Engineer: The target is a GIY-YIG nuclease family protein from Cytophagales: MNRKGDRKKKPGEIEIQMEDVEIILGDDVVHLDKIINIVYCARCEVGYNSTIENYTIYLNKLDDILFVGQCAKCKNQVARYVETGENHSKAEVARHIRTIKKEFKVIKAKKL

The starting nanobody is: EVQLVESGGGLVQAGGSLRLSCVASGIDSLSDFMAWYRQPPGNERDWVATILKESLYYADSVKGRFTVSRDNAKNTLYLQMNSLEPEDTATYYCWDILKHIWGQGTLVTVSS

Co-folded model of the target and the binder:
Amino acid sequence: MNRKGDRKKKPGEIEIQMEDVEIILGDDVVHLDKIINIVYCARCEVGYNSTIENYTIYLNKLDDILFVGQCAKCKNQVARYVETGENHSKAEVARHIRTIKKEFKVIKAKKL
Amino acid sequence: EVQLVESGGGLVQAGGSLRLSCVASGIDSLSDFMAWYRQPPGNERDWVATILKESLYYADSVKGRFTVSRDNAKNTLYLQMNSLEPEDTATYYCWDILKHIWGQGTLVTVSS
């Protein structure tokens, strides 16, 4: 969730919601807690022992999921990639989400 | 083994209507995240419509003519197709997005 005019999107990235992540992951949604709780923070240097919080979620141009947020311990910016674009069925779902967001963005712009 | 089975396809004249059905075989249930795609002869699969829980999305080419719906009591996803045109000729597939399962398809042929 963006609160302060955060990181600019890179080319080909779209912002997605947690519901989209769950759909892309499918059965692997059971690993979501590990994804957000086993994050590397270069500032803390304690291995993969940080939690990402206050994050925004993106789908990048390779159809990978990217969390961008803060380390729960030191508040330094951290990111967590999930390589969904390398899995054929997950990449299919990611492309579908991209299609819907493109079409729906036009429709949502008219909605209150 | 779990499969999605589409039915209701056939030959229809332009201006006509058809209703397609999609059910899961066996004991399994359709997920809350379903879509219809179609593949015209000799072409790639094209998105038609999506239902994500309570939200409905349609491709521009079918808006106002096609309606996706679901009957939870019958565990069935429907695609009501009205005002059919020859360019709607395709094999129609249902897709359980969350379970990453595609159906085998049902052929719709629209003659002029």

How does it sit?

Analyst: Mainly against the target helix bearing H96, with contacts extending to target I23. Binder Y37 and T50 hydrogen-bond to that histidine, while W47 and W95 pack against it. Numbering is sequential along each chain, not an antibody scheme. All structures and binding effects here are computed, not measured.

Engineer: Take the best design so far as each mutant's parent. What do T50→G in CDR2 and W95→D in CDR3 do?

Analyst: They give a predicted loss, with no reliable pose. In the parent, T50 touches target H96 and I100, and W95 covers target E92, V93 and H96. Both substitutions shrink that cover, and aspartate might repel E92.

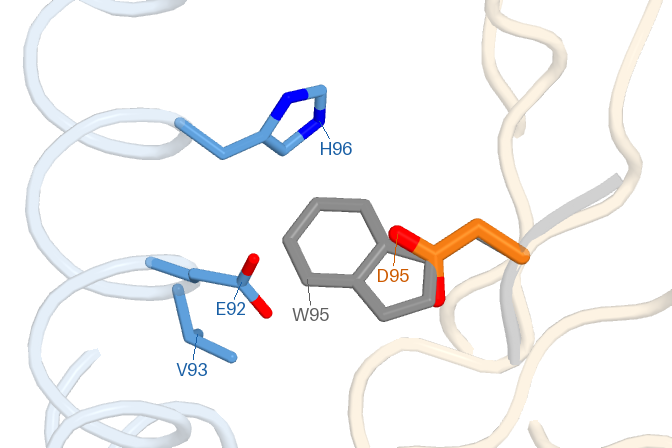
W95→D on the parent's pose near target E92, V93 and H96, with the old side chain gray, the new orange and the target blue. Here and below, any dashes link polar atoms that lie close in one sampled model; the text counts only contacts that most of the models share.

Engineer: And T50→I alone?

Analyst: A large predicted loss, and the placement becomes uncertain. Isoleucine lacks threonine's hydroxyl and is bulkier, so it may both forfeit the hydrogen bond to target H96 and crowd it.

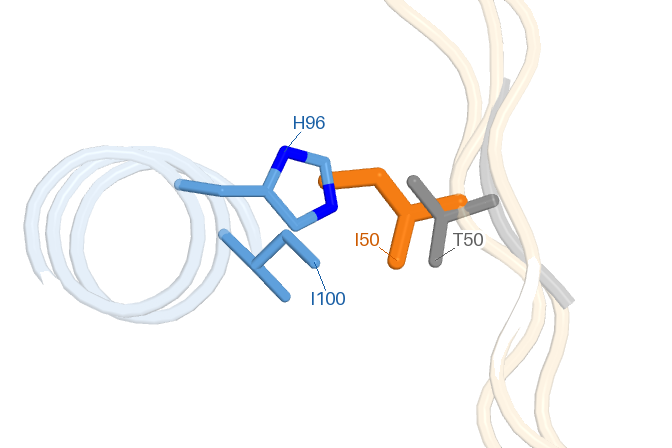
T50→I on the parent's pose, beside target H96 and I100.

Engineer: What about F33→G in CDR1 with Y57→R in CDR2?

Analyst: The prediction is a loss, without a dependable pose. F33 rests on target I23, and Y57 on target I100 and F104. Aromatic rings probably suit these nonpolar surfaces, though either substitution could be responsible.

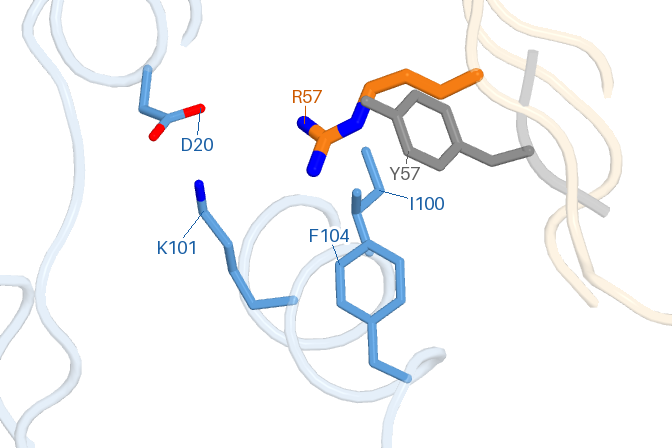
Y57→R with target D20, I100, K101 and F104.

Engineer: How does H100→I in CDR3 fare?

Analyst: It brings a large predicted loss and no settled pose. The binder's histidine hydrogen-bonds to target S89 and the I23 backbone, and lies against target S89, K90 and V93. Branched isoleucine offers neither those bonds nor a flat ring, which may explain it.

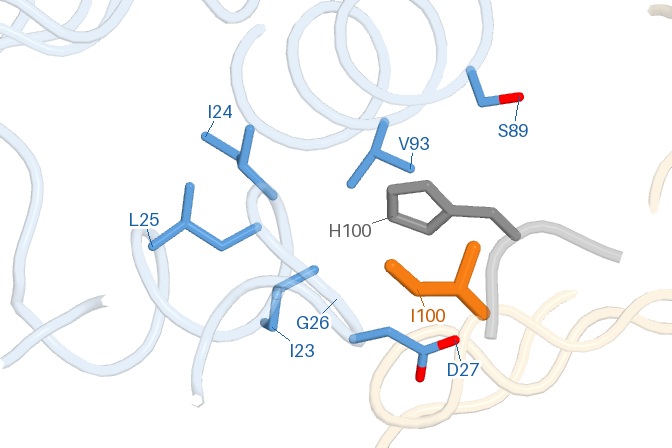
H100→I with target I23, G26, S89 and V93.

Engineer: Suppose A35→H in CDR1 accompanies L52→I in CDR2?

Analyst: The predicted loss is large, with the pose unresolved. A35 only grazes target H96, and L52 has no lasting contact. Histidine may simply be too big for alanine's space.

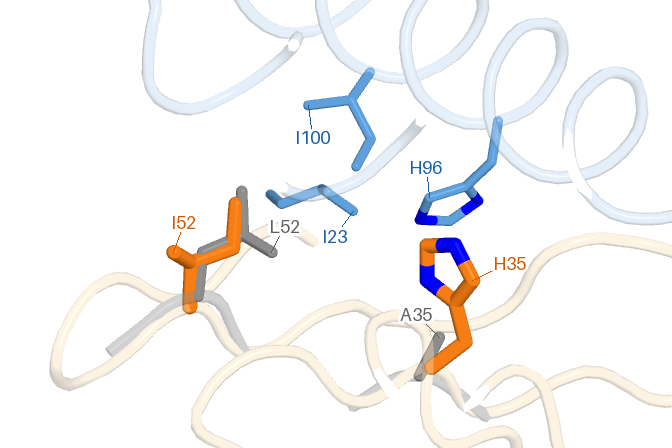
A35→H and L52→I on the parent's pose, near target I23, H96 and I100.

Engineer: And A35→L with L52→I?

Analyst: Again a large predicted loss with no trustworthy pose. Crowding beside target H96 would fit both mutants, but they also share L52→I, so the cause stays open.

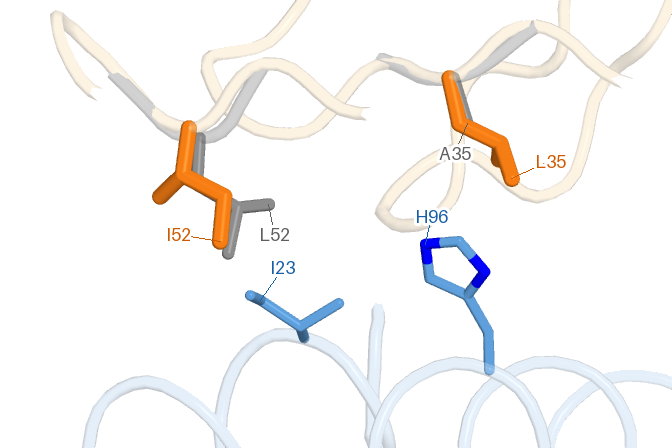
A35→L and L52→I on the parent's pose, near target I23 and H96.

Engineer: What happens with L52→R and S55→T, both in CDR2?

Analyst: That is a predicted gain, and this mutant becomes the parent. Neither position had steady contact before; now R52 forms a salt bridge with target D20, and T55 meets target V106. The pose shifts: binder K53 pairs with target E19, F33 reaches target I100, and E54 makes a backbone hydrogen bond with target A109, although binder H100 stops packing against S89. Matching the target's acidic patch plausibly helps, but neither substitution is tested alone.

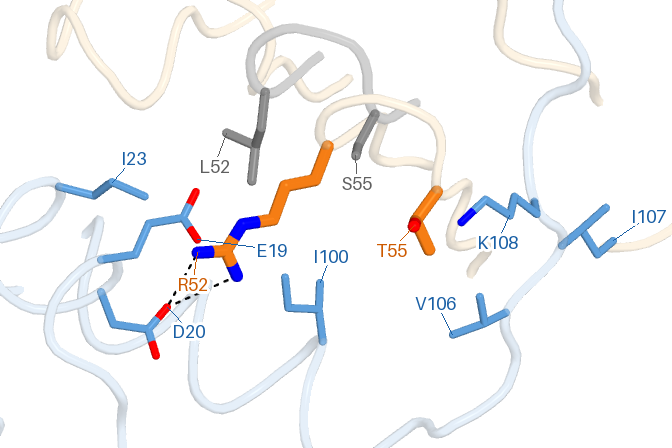
L52→R and S55→T with target E19, D20, I23 and V106.

Engineer: What of R52→V with H100→W?

Analyst: A large loss is predicted, leaving no clear pose. Valine cannot keep the salt bridge to target D20, and tryptophan may be too broad for histidine's site by target S89 and V93.

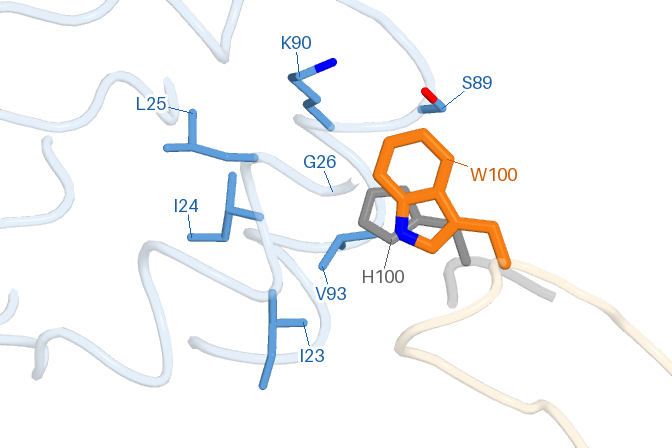
H100→W with target I23, S89, K90 and V93.

Engineer: And D28→T in CDR1 with H100→F?

Analyst: These yield a predicted gain, and both carry forward. Binder F100 gives up histidine's hydrogen bonds and lies against target G26, S89 and V93, suggesting a ring can serve through packing alone. Position 28 makes no steady contact either way, yet could contribute indirectly.

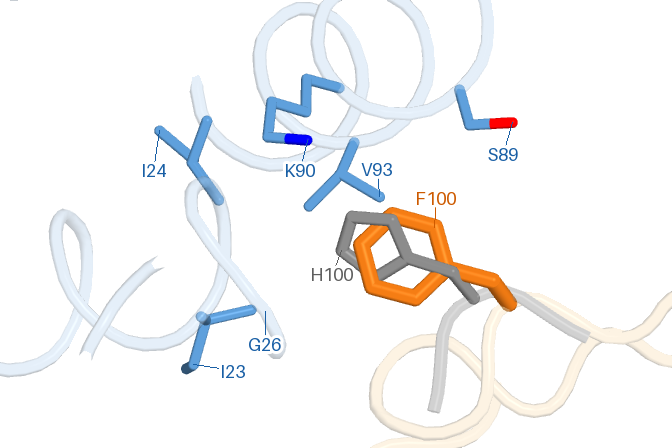
H100→F with target I23, G26, S89 and V93.

Engineer: Do Y57→F and I97→V, the latter in CDR3, matter?

Analyst: Predicted binding is essentially unchanged, so the parent stays. F57 keeps target I100 and F104 and adds E103, so the hydroxyl seems dispensable. Binder V97 holds target V93 but loses H96. Binder K63 gains a salt bridge with target E103, while CDR2 loses contacts with target V106 and A109.

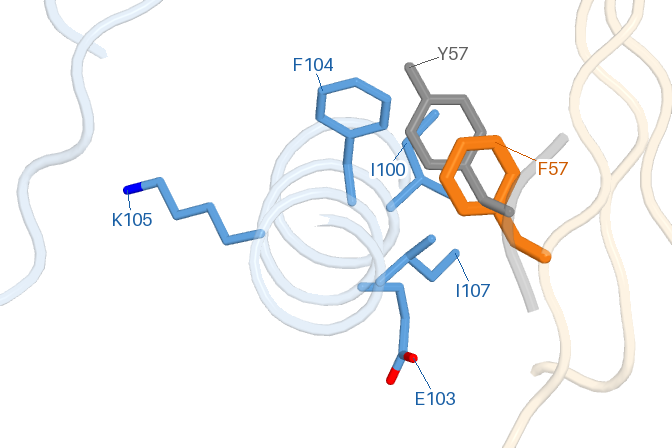
Y57→F with target I100, E103 and F104.

Engineer: What does F33→T do?

Analyst: It produces a predicted loss. F33 spans target I23, H96, I97 and I100, whereas threonine only brushes I23. The pose moves, bringing binder R52 onto I23 but breaking the K53 salt bridge to target E19 and contacts with target V106 and A109. The ring apparently steadies the arrangement.

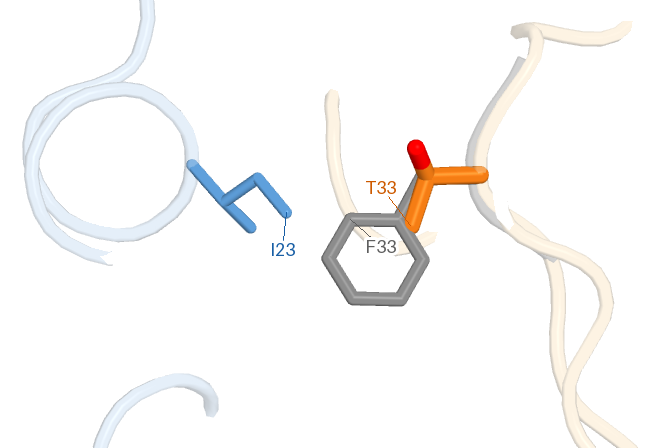
F33→T near target I23, with the parent laid onto the new pose.

Engineer: How about I97→V with L98→N in CDR3?

Analyst: No real change is predicted, and neither is kept. Valine still contacts target V93 and H96. Asparagine scarcely reaches target I23, where leucine packed, and binder T55 leaves target V106. Those contacts seem to contribute little.

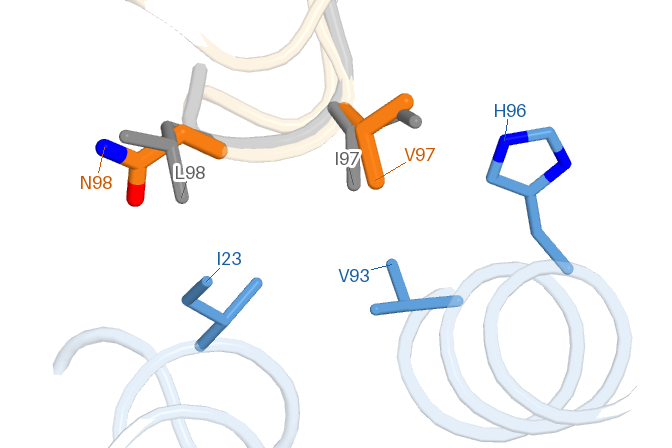
I97→V and L98→N with target I23, V93 and H96.

Engineer: And I97→K?

Analyst: Here the predicted loss is large, and no pose is convincing. The binder's isoleucine sits against target V93 and H96, where burying a long, charged side chain is probably costly.

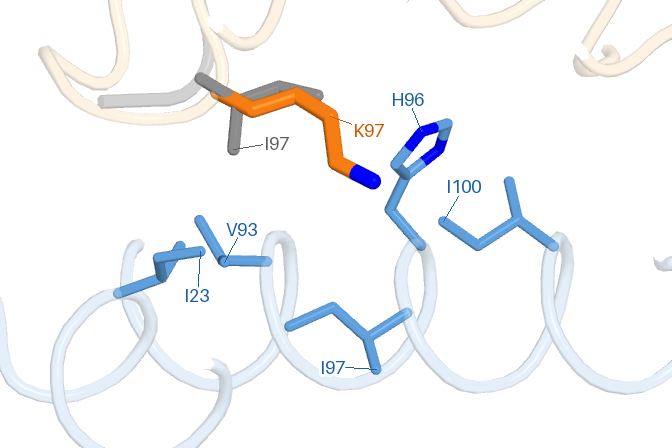
I97→K on the parent's pose, near target I23, V93 and H96.

Engineer: What about L98→K?

Analyst: A predicted gain, making this the new parent. Lysine packs against target I23 as leucine did, while CDR2 contacts with target V106 and A109 disappear. The contacts don't explain the improvement. Positive charge might suit nearby target E19, but no salt bridge from K98 appears.

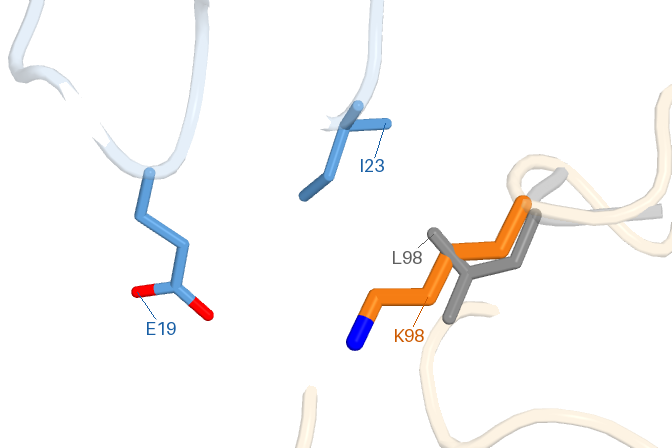
L98→K with target E19 and I23.

Engineer: What follows from S29→E in CDR1 with F100→H?

Analyst: The prediction stays about level, and the parent stands. Histidine restores hydrogen bonds to target S89 and the I23 backbone, and contacts target G26, K90 and V93. Position 29 still has no steady partner. Binder K63 pairs with target E103, while W47 loses target I100. Either ring seems workable at binder position 100.

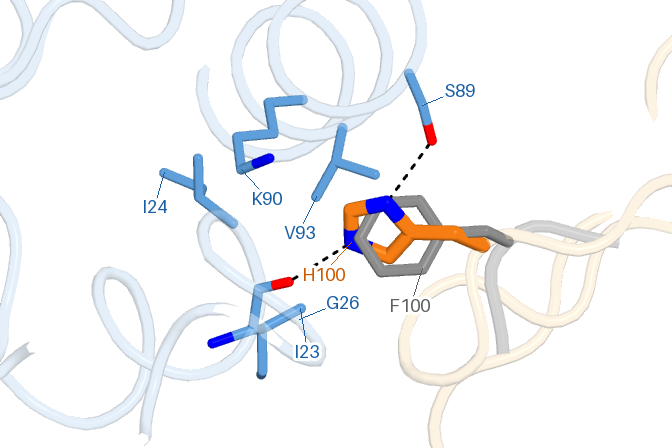
F100→H with target I23, G26, S89, K90 and V93.

Engineer: And F33→Y with R52→N?

Analyst: Together they mean a predicted loss. Tyrosine keeps target I23 and H96 but loses target I97 and I100. Asparagine drops the salt bridge to target D20, though it also removes a positive charge near target K101. Reduced packing and lost charge pairing could both contribute.

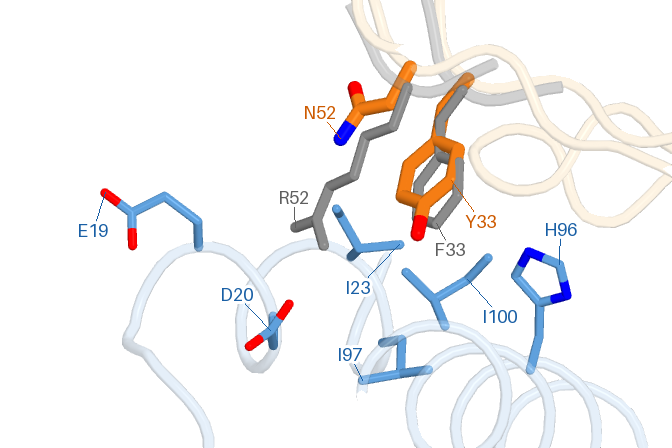
F33→Y and R52→N with target D20, I23, H96, I97 and I100.

Engineer: How does W95→Y fare?

Analyst: It causes a large predicted loss. Tryptophan covers target E92, V93 and H96; tyrosine only skims the first two, and binder W47 loses H96 too. Being aromatic is apparently insufficient here: the broad double ring seems to matter.

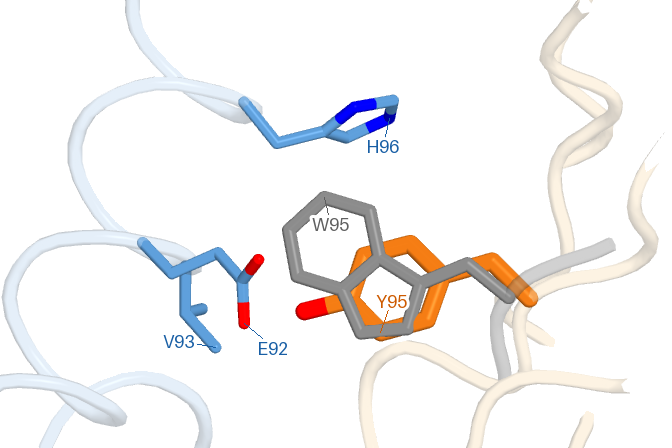
W95→Y with target E92, V93 and H96.

Engineer: What about A35→L with Y57→N?

Analyst: The pair gives a large predicted loss and an uncertain placement. Asparagine removes the ring lying against target I100 and K105, and leucine may crowd target H96. Every mutant enlarging position 35 loses, though each carries another substitution.

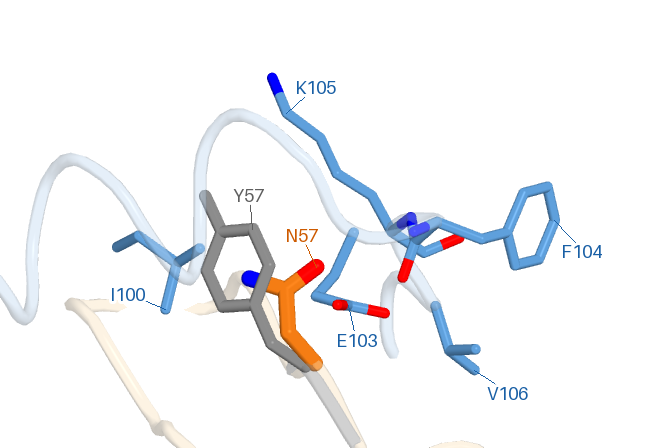
Y57→N on the parent's pose, near target I100, F104 and K105.

Engineer: And I97→V with F100→S?

Analyst: A loss is predicted. Serine barely reaches target S89, abandoning the ring's contacts with G26 and V93. Valine keeps target V93 and H96, and CDR2 regains target A109. Since I97→V appears in two roughly neutral mutants, serine is the likelier cause.

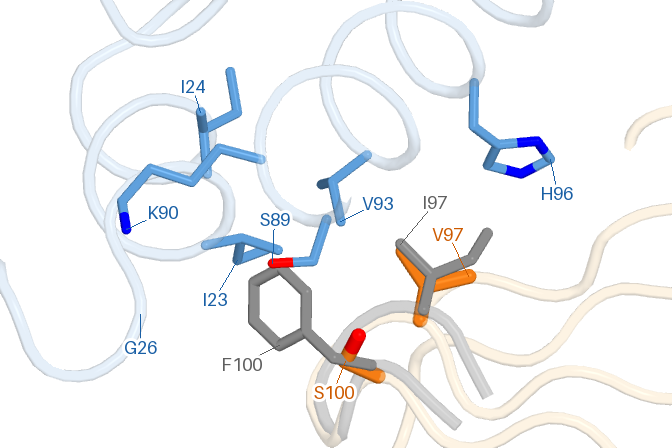
I97→V and F100→S with target G26, S89, V93 and H96.

Engineer: Which design is best overall?

Analyst: The one carrying D28→T, L52→R, S55→T, L98→K and H100→F, a large predicted gain over the start, with a confidently modelled interface: EVQLVESGGGLVQAGGSLRLSCVASGITSLSDFMAWYRQPPGNERDWVATIRKETLYYADSVKGRFTVSRDNAKNTLYLQMNSLEPEDTATYYCWDIKKFIWGQGTLVTVSS

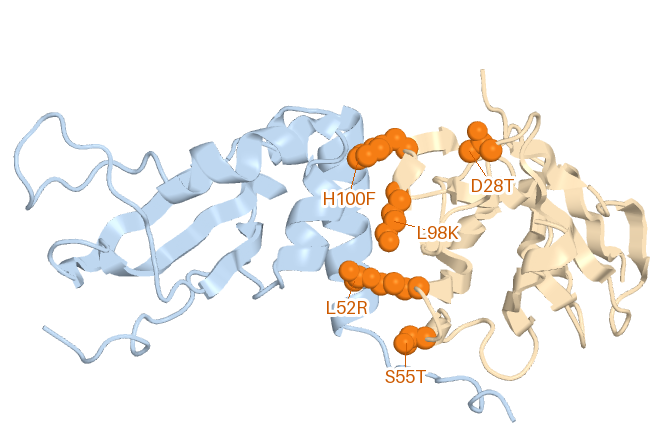
The final complex, with the target pale blue, the binder pale orange and side chains differing from the start as orange spheres.

Engineer: So what does this target want from a binder?

Analyst: The predictions favor a close fit around target H96, with hydrogen bonds from binder Y37 and T50 and cover from W47 and W95. They favor phenylalanine at binder 33 across the target's isoleucines, an aromatic ring at 57, isoleucine or valine at 97, and phenylalanine or histidine at 100. Toward the edge, they favor binder R52 and K53 opposite target D20 and E19, and lysine at 98.

They disfavor replacing W95 with tyrosine, T50 with isoleucine or F33 with threonine, as well as lysine at binder 97 and isoleucine at 100. Less certainly, because the evidence comes from paired substitutions, they argue against enlarging A35, giving up R52, or putting serine or tryptophan at binder 100.